# Nanobody mutations against a Rickettsiaceae VapC toxin

The target was a type II toxin-antitoxin system VapC family toxin from Rickettsiaceae.

Target sequence: MYLLDSCTISYFMKGEVSVANKIKETSPAVVYTSTITQMEITYGLIRKFNNSHRYFDFFKDFISAITVLAFDENAALEAAEIKKNLEKKGTPIGAYDILIAGVAKSSDLVLVTSNIKEFKKIDDLNIENWRDK

Starting nanobody, numbered sequentially along the chain: QVQLVESGGGLVQAGGSLRLSCGASGTTVSDLYMGWYRQASGKQRELVASIYSDRGSYYADSVKGRFTISRDNAKNTVYLQMNSLKPEDTAVYYCKAYLPLEGDLEEYWGQGTQVTVSS

Modelled complex:
């Protein structure tokens, strides 16, 4: 089961071939995203006012077909442990990325991201990159 | 250049069936992210069914188990099979497609087909 982050969904919406193919090959029943990603994409679209209406409609229709997870108590506890461990290692990552990783770990999901270098710093996080090189 | 044309609407008694067709030209349906929408009089347009994956389709709760969306690549057509129709299914039905292009996203609507379900 897969949790898509905002970079993966953004590439999908822009027609990036490898991400589009992975979405096409994957059952919607095992595809998830989070309300954190929903916030990030919605904010990015609001900022790009003139061209965002088609992308906003596409995003709304796409997330209707998959499962959107809230950032809940279990995700918050996982995110807190991730933050502590990263500080102990001296390898900080972005605050929103910590929250997304908390959602992935608390629900035992594979995080789908192109930001491999940052998320690899998190112990026991399963990661895939759907962008081919 | 991409055009979508709906057909198959009409008047049907409750419990009956209809199959809506959405024929595409200017592209192939396998390249499109497609859905069926409906708009009842005085209501907002709502998503009824969609295909984003080859491995499954989405259905609104109000139509699950009664409606089936399918794709026929040979005929370049997307279908909505509507069974066990109810008066509350009365609406104008639209097909909608997105064509993702590198760096852009194009959106297309059909003109709609009326479905009327009588008691």
């Amino acid at each position: 089961m897969y949790l898509l982050d905002s970079c993966t969904i953004s590439y999908f919406m822009k027609g990036e071939v490898s991400v589009a193919n992975k979405i096409k090959e994957t059952s919607p029943a095992v595809v998830y995203t989070s309300t954190i990603t929903q916030m990030e994409i919605t904010y990015g679209l609001i900022r790009k006012f003139n061209n965002s209406h088609r992308y906003f409609d596409f995003f709304k229709d796409f997330i209707s077909a998959i499962t959107v997870l809230a950032f809940d108590e279990n995700a918050a506890l996982e995110a807190a442990e991730i933050k502590k461990n990263l500080e102990k290692k001296g390898t900080p990552i972005g605050a929103y990325d910590i929250l997304i990783a908390g959602v992935a770990k608390s629900s035992d999901l594979v995080l789908v991201t192109s930001n491999i270098k940052e998320f690899k710093k998190i112990d026991d996080l399963n990661i895939e990159n759907w962008r081919d090189k | 250049q991409v055009q979508l044309v709906e057909s198959g609407g009409g008047l049907v008694q409750a419990g009956g069936s209809l199959r809506l067709s959405c024929g595409a030209s200017g592209t192939t349906v396998s390249d499109l992210y497609m859905g069926w929408y409906r708009q009842a009089s005085g209501k907002q347009r709502e998503l009824v069914a969609s295909i984003y994956s080859d491995r499954g389709s989405y259905y609104a709760d109000s139509v699950k188990g009664r409606f089936t969306i399918s794709r026929d690549n040979a005929k370049n057509t997307v279908y909505l099979q509507m069974n066990s129709l109810k008066p509350e299914d009365t609406a104008v039905y639209y097909c909608k497609a997105y064509l993702p292009l590198e760096g852009d996203l194009e959106e297309y609507w059909g003109q709609g087909t009326q479905v009327t379900v009588s008691s």

All structures and binding outcomes here came from prediction, and none was measured.

## 1. E107R

E107R, in CDR3 of the starting template, gave a large predicted loss. The glutamate had packed against target R54 while lying near the like-charged target D57. Arginine might have paired with that aspartate, but it also brought positive charge toward R54. The variant could not be placed reliably on the target, so the cause remained uncertain.

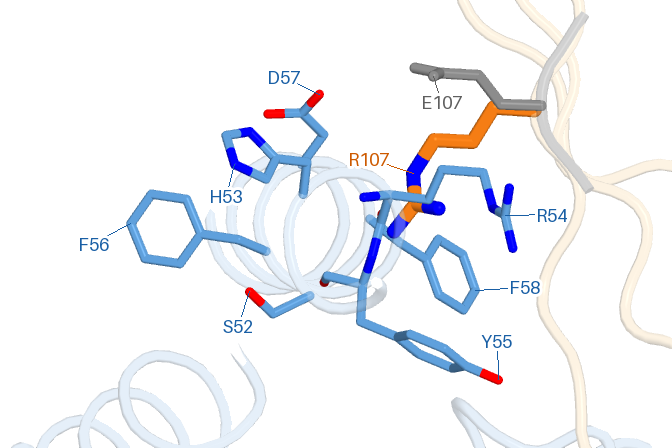
E107R overlaid on the template's pose near target R54 and D57, with the old side chain gray, the new one orange and target residues blue. Only one of the repeated predictions is pictured each time, with dashes for its possible hydrogen bonds; the description keeps to bonds found in a majority of the models.

## 2. R55W

Predicted affinity fell sharply with R55W in CDR2. The arginine had rested against T26 and S27 in a target loop, whereas the variant had no dependable binding mode. A rigid, bulky indole may have suited this polar stretch less well than a flexible, charged chain.

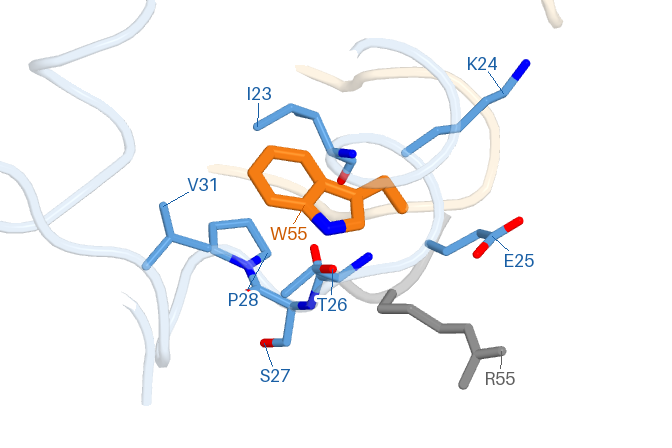
R55W overlaid on the template's pose beside target E25, T26 and S27.

## 3. Y33N

The CDR1 mutation Y33N was predicted to diminish binding greatly. The tyrosine had packed against two target aromatics, F12 and F58. Asparagine, being short and polar, probably could not cover these rings, and the modelled complex became uncertain.

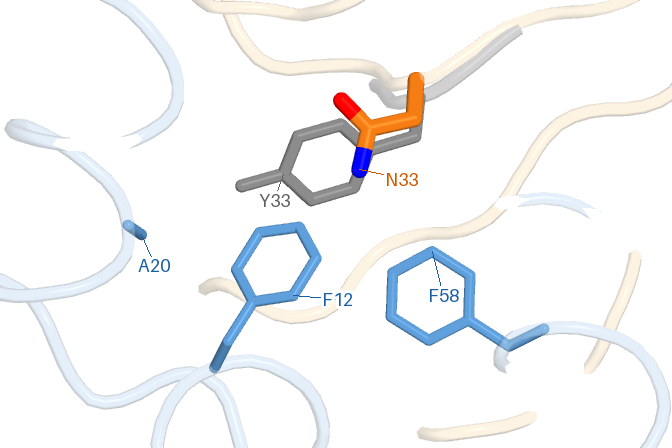
Y33N overlaid on the template's pose near target F12 and F58.

## 4. Y52F

Y52F in CDR2 produced a large predicted gain. The tyrosine had packed against target F58 and F62, and phenylalanine kept both while adding target F12, D61 and A65. The two side chains differ only by a hydroxyl, which is costly to bury without a hydrogen-bond partner. Its removal plausibly let the ring settle more fully into this largely hydrophobic patch. The variant became the template.

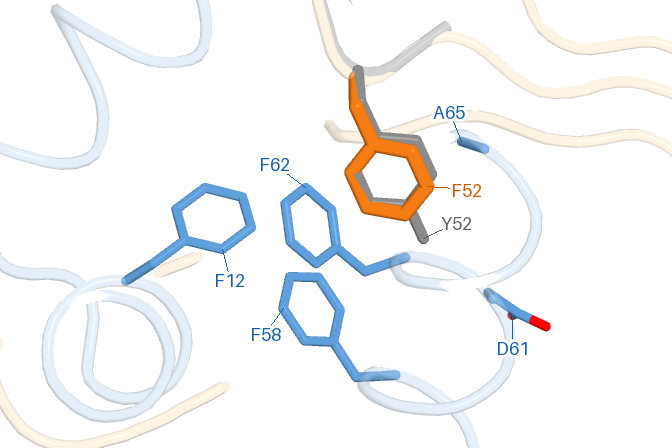
Y52F among target F12, F58, D61, F62 and A65.

## 5. L105S

With L105S in CDR3, predicted affinity was much lower. The leucine had packed against target Y55 and F58, and its backbone had hydrogen-bonded to target R54. Serine could in principle make the same backbone bond, so the missing nonpolar side chain was the likelier reason that no convincing complex emerged.

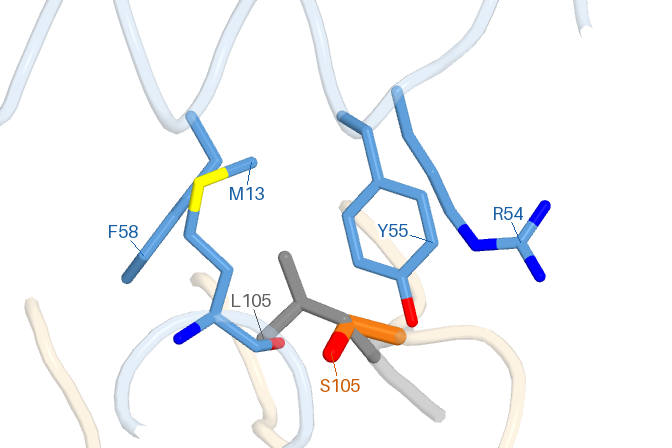
L105S overlaid on the template's pose near target R54, Y55 and F58.

## 6. G56R

G56R in CDR2 was predicted to bind far more weakly. The glycine had only grazed target P28, and the variant's placement was unreliable. So faint a contact did not explain the result. Arginine may have crowded the interface, or the loop may have needed a backbone conformation that glycine adopts most easily.

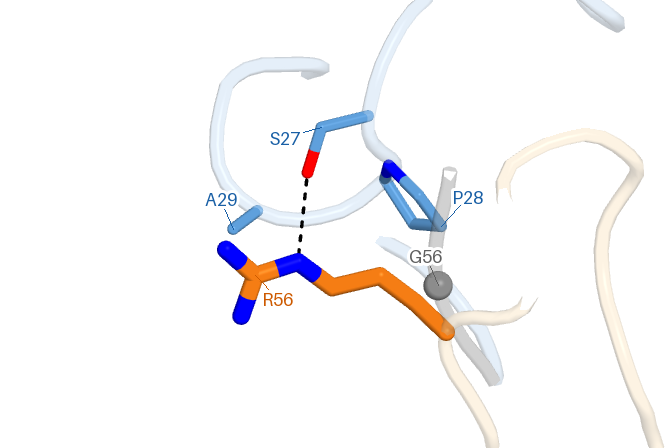
G56R beside target S27, P28 and A29.

## 7. F52S

F52S caused a steep decrease in predicted affinity. It removed the CDR2 ring that had touched target F12, F58, D61, F62 and A65, and no well-defined complex remained. A small polar serine presumably left this hydrophobic patch unfilled.

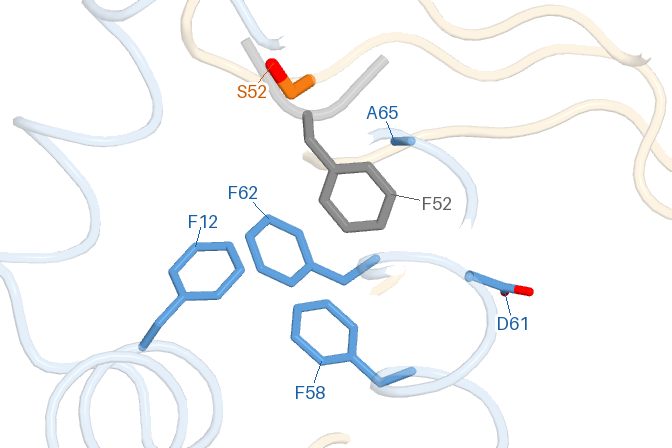
F52S overlaid on the template's pose among target F12, F58, D61, F62 and A65.

## 8. P100G

P100G in CDR3 brought a predicted loss. Proline and glycine each just brushed target G15, so the contacts offered no explanation. One possibility was that glycine made the loop more flexible and thus harder to hold in its bound shape.

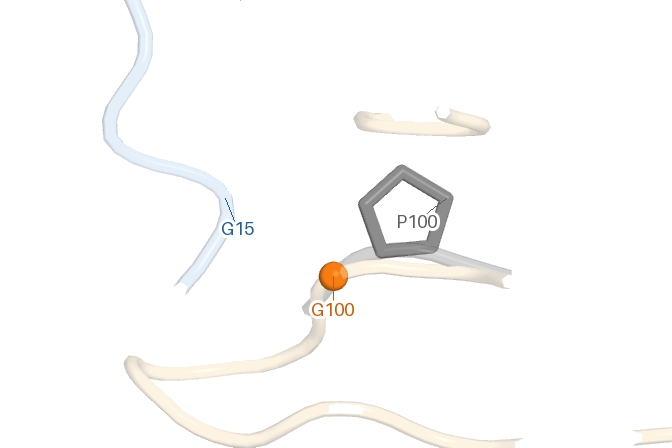
P100G next to target G15.

## 9. P100I

Predicted affinity increased with P100I. Where proline had merely skimmed target G15, isoleucine packed against target M13, G15 and F58. Its branched hydrophobic side chain probably extended the nonpolar interface while restraining the backbone more than glycine had.

Neighboring CDR3 contacts shifted too. Binder G103 traded its backbone hydrogen bond with target K14 for one with target Y55, and binder L105 gained packing against target R54. This variant became the template, carrying both Y52F and P100I.

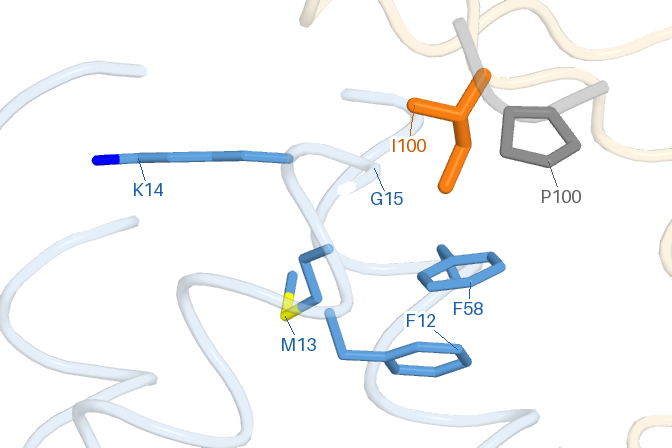
P100I near target M13, G15 and F58.

## 10. E107R

E107R, now made in the template with F52 and I100, lowered predicted affinity. The arginine kept the packing against target R54 and replaced the like-charge pairing with a salt bridge and packing to target D57.

However, binder Y33 lost target F12, and binder F52 lost target F12 and F58. New contacts formed between binder L32 and target F12, binder Y33 and target D61, and binder F52 and target I23. The salt bridge apparently did not make up for the rearranged aromatic packing, or for positive charge beside target R54. The template kept its glutamate.

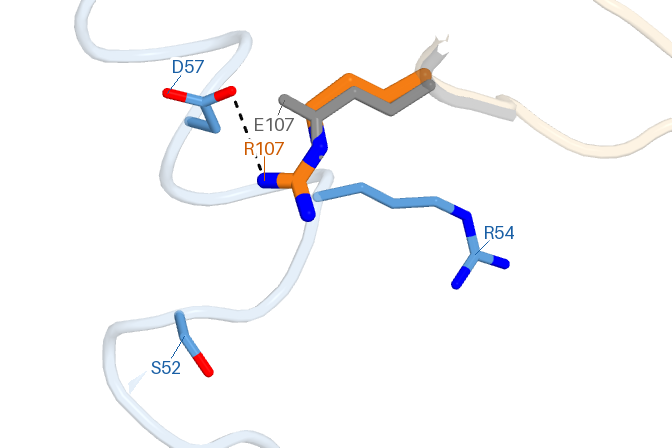
E107R beside target R54 and D57.

## 11. Y98W

A large predicted loss followed Y98W in CDR3. The tyrosine had packed against target D57, F58 and D61, with hydrogen bonds to D61 and to the backbone of D57 and F58. Tryptophan kept the D61 bond and the D57 and F58 packing, and reached target R54, but lost the backbone bonds and the D61 packing.

Elsewhere, binder Y33 left target F12 and F58 and picked up target D61, binder L32 moved onto those two rings, and binder F52 lost target F12. The larger indole seemed to have both weakened a polar anchor and disturbed the aromatic cluster.

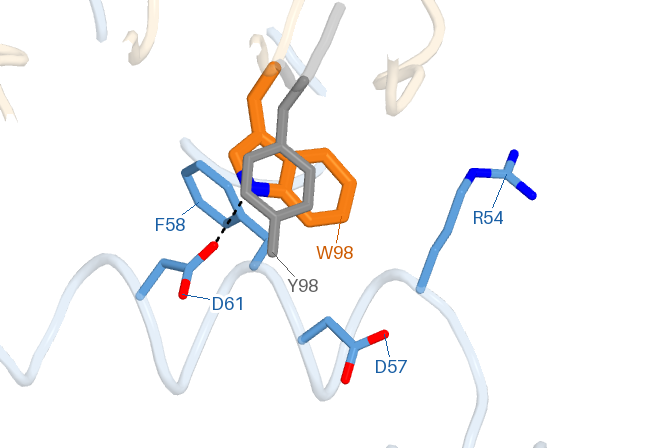
Y98W near target R54, D57, F58 and D61.

## 12. S50G

The CDR2 variant S50G was predicted to bind more weakly. Serine had lightly touched target A65, while glycine made no lasting contact, and binder I100 lost its packing against target M13. The serine may have mattered more for supporting the nanobody's binding surface than for its own contact.

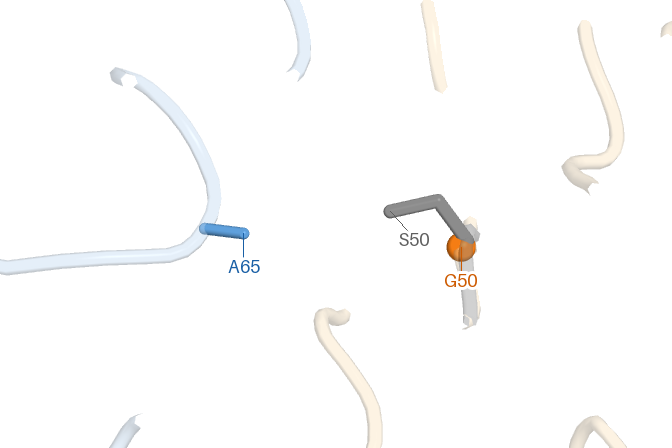
S50G near target A65.

## 13. F52E

F52E was predicted to diminish binding severely. In this template the phenylalanine had packed against target F12, F58, D61 and F62. Glutamate would have put a negative charge among three aromatic rings and close to an aspartate, which probably explained why the variant found no credible position on the target.

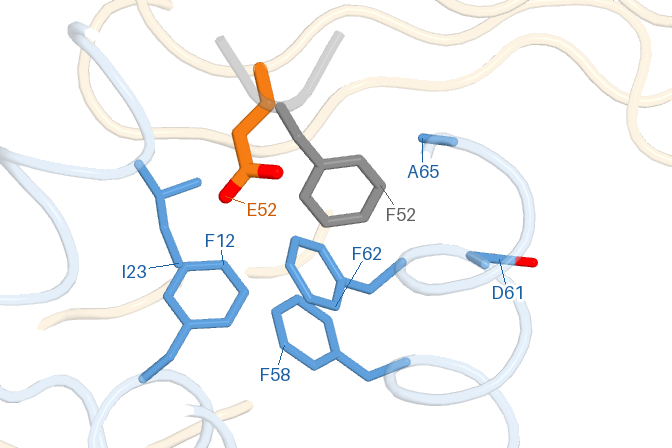
F52E overlaid on the template's pose among target F12, F58, D61 and F62.

## 14. Y98D

Predicted affinity was far lower for Y98D. The tyrosine's packing and hydrogen bonds had engaged target D57, F58 and D61, whereas the variant's binding mode was unresolved. Aspartate was probably too short to replace these contacts, and the two target carboxylates would have tended to repel it.

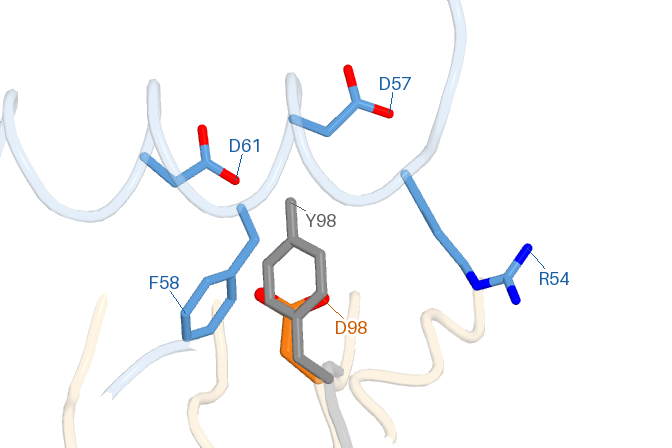
Y98D overlaid on the template's pose near target D57, F58 and D61.

## 15. S53E

S53E in CDR2 led to a large predicted loss. The serine had hydrogen-bonded to the backbone of target K24 and T26 and packed against target K24 and P28. Despite the nearby lysine, glutamate yielded no trustworthy complex. The site likely needed a small hydrogen-bond donor, and glutamate is longer and normally only accepts such bonds.

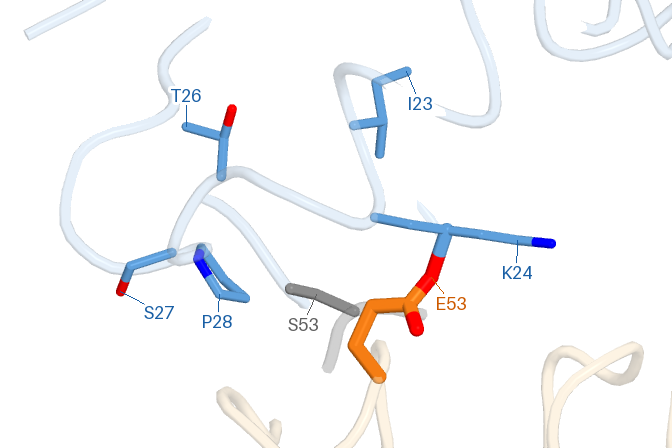
S53E beside target K24, T26 and P28.

## 16. S50P

Predicted affinity decreased with S50P. Proline turned the serine's faint touch on target A65 into packing, and binder F52 also gained contact with A65, so the contacts did not account for the loss. Proline lacks a backbone NH and may have strained the strand leading into the CDR2 loop. As with glycine, altered backbone behavior was a plausible cause.

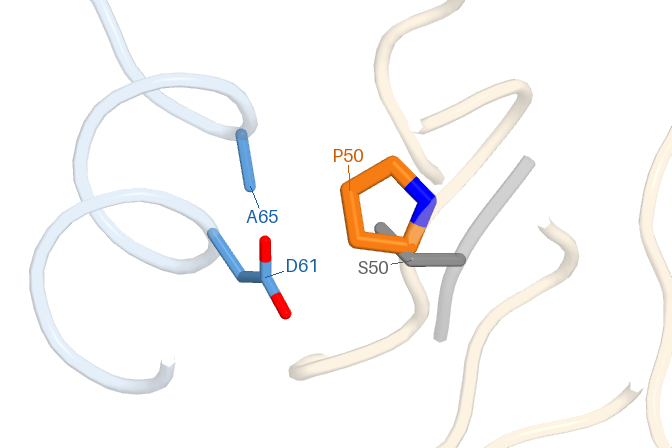
S50P near target D61 and A65.

## 17. Y98V

Y98V was predicted to bind much more weakly, and its position on the target was uncertain. Valine had neither the tyrosine's reach across target D57, F58 and D61 nor a side chain capable of hydrogen bonding. Together with the tryptophan and aspartate variants, this suggested that the site depended on tyrosine's particular combination of ring size and hydroxyl.

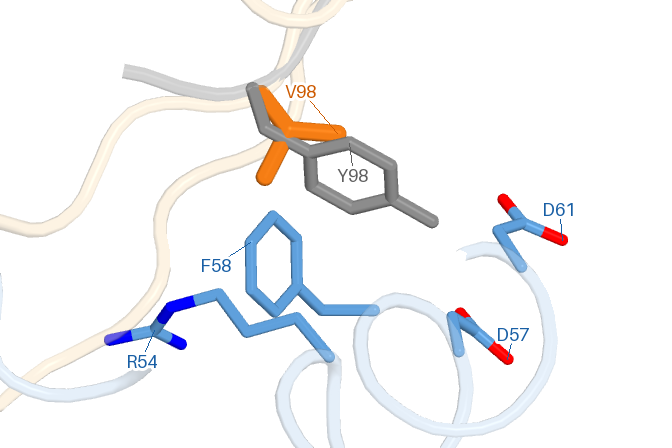
Y98V overlaid on the template's pose near target D57, F58 and D61.

## The final design

The best design was variant 9, carrying Y52F and P100I. Its predicted affinity was much higher than that of the starting nanobody, and its interface was modelled with confidence.

Final sequence: QVQLVESGGGLVQAGGSLRLSCGASGTTVSDLYMGWYRQASGKQRELVASIFSDRGSYYADSVKGRFTISRDNAKNTVYLQMNSLKPEDTAVYYCKAYLILEGDLEEYWGQGTQVTVSS

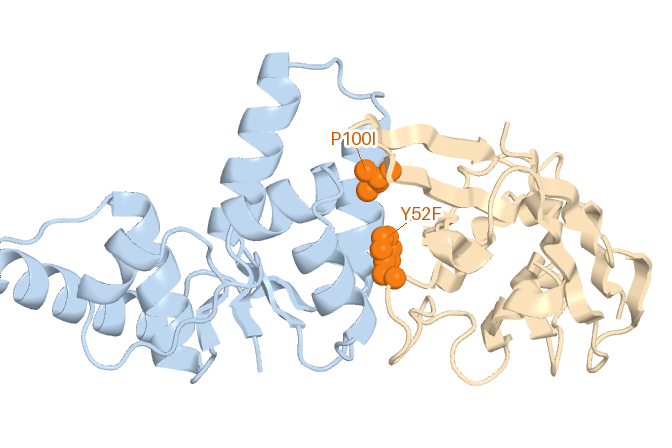
The whole final complex, with the target pale blue, the nanobody pale orange and the side chains that differ from the start as orange spheres.

## What this target wants from a binder

The predictions favored close hydrophobic coverage of the helical patch formed by target F12, M13, F58 and F62. Target F58 was central, contacting binder Y33, F52, Y98, I100 and L105. The preferred side chains were an aromatic at binder position 33, phenylalanine over tyrosine at 52, and branched aliphatics at 100 and 105.

Polar contacts surrounded this core. Tyrosine was favored at binder position 98, where it bonded to target D61 and the nearby backbone. Binder Y37 and K96 added a hydrogen bond and a salt bridge to D61, though neither was varied. Along target K24 to P28, the predictions favored a small donor at binder position 53, arginine over tryptophan at 55, and glycine over arginine at 56.

The changes to avoid were small polar or charged residues in the hydrophobic core, extra bulk at binder position 98, and glycine or proline in place of binder S50. Glutamate was preferred to arginine at binder position 107, even when arginine formed a salt bridge. Added contacts were predicted to help only where the existing aromatic packing was preserved, and even then they did not guarantee a gain.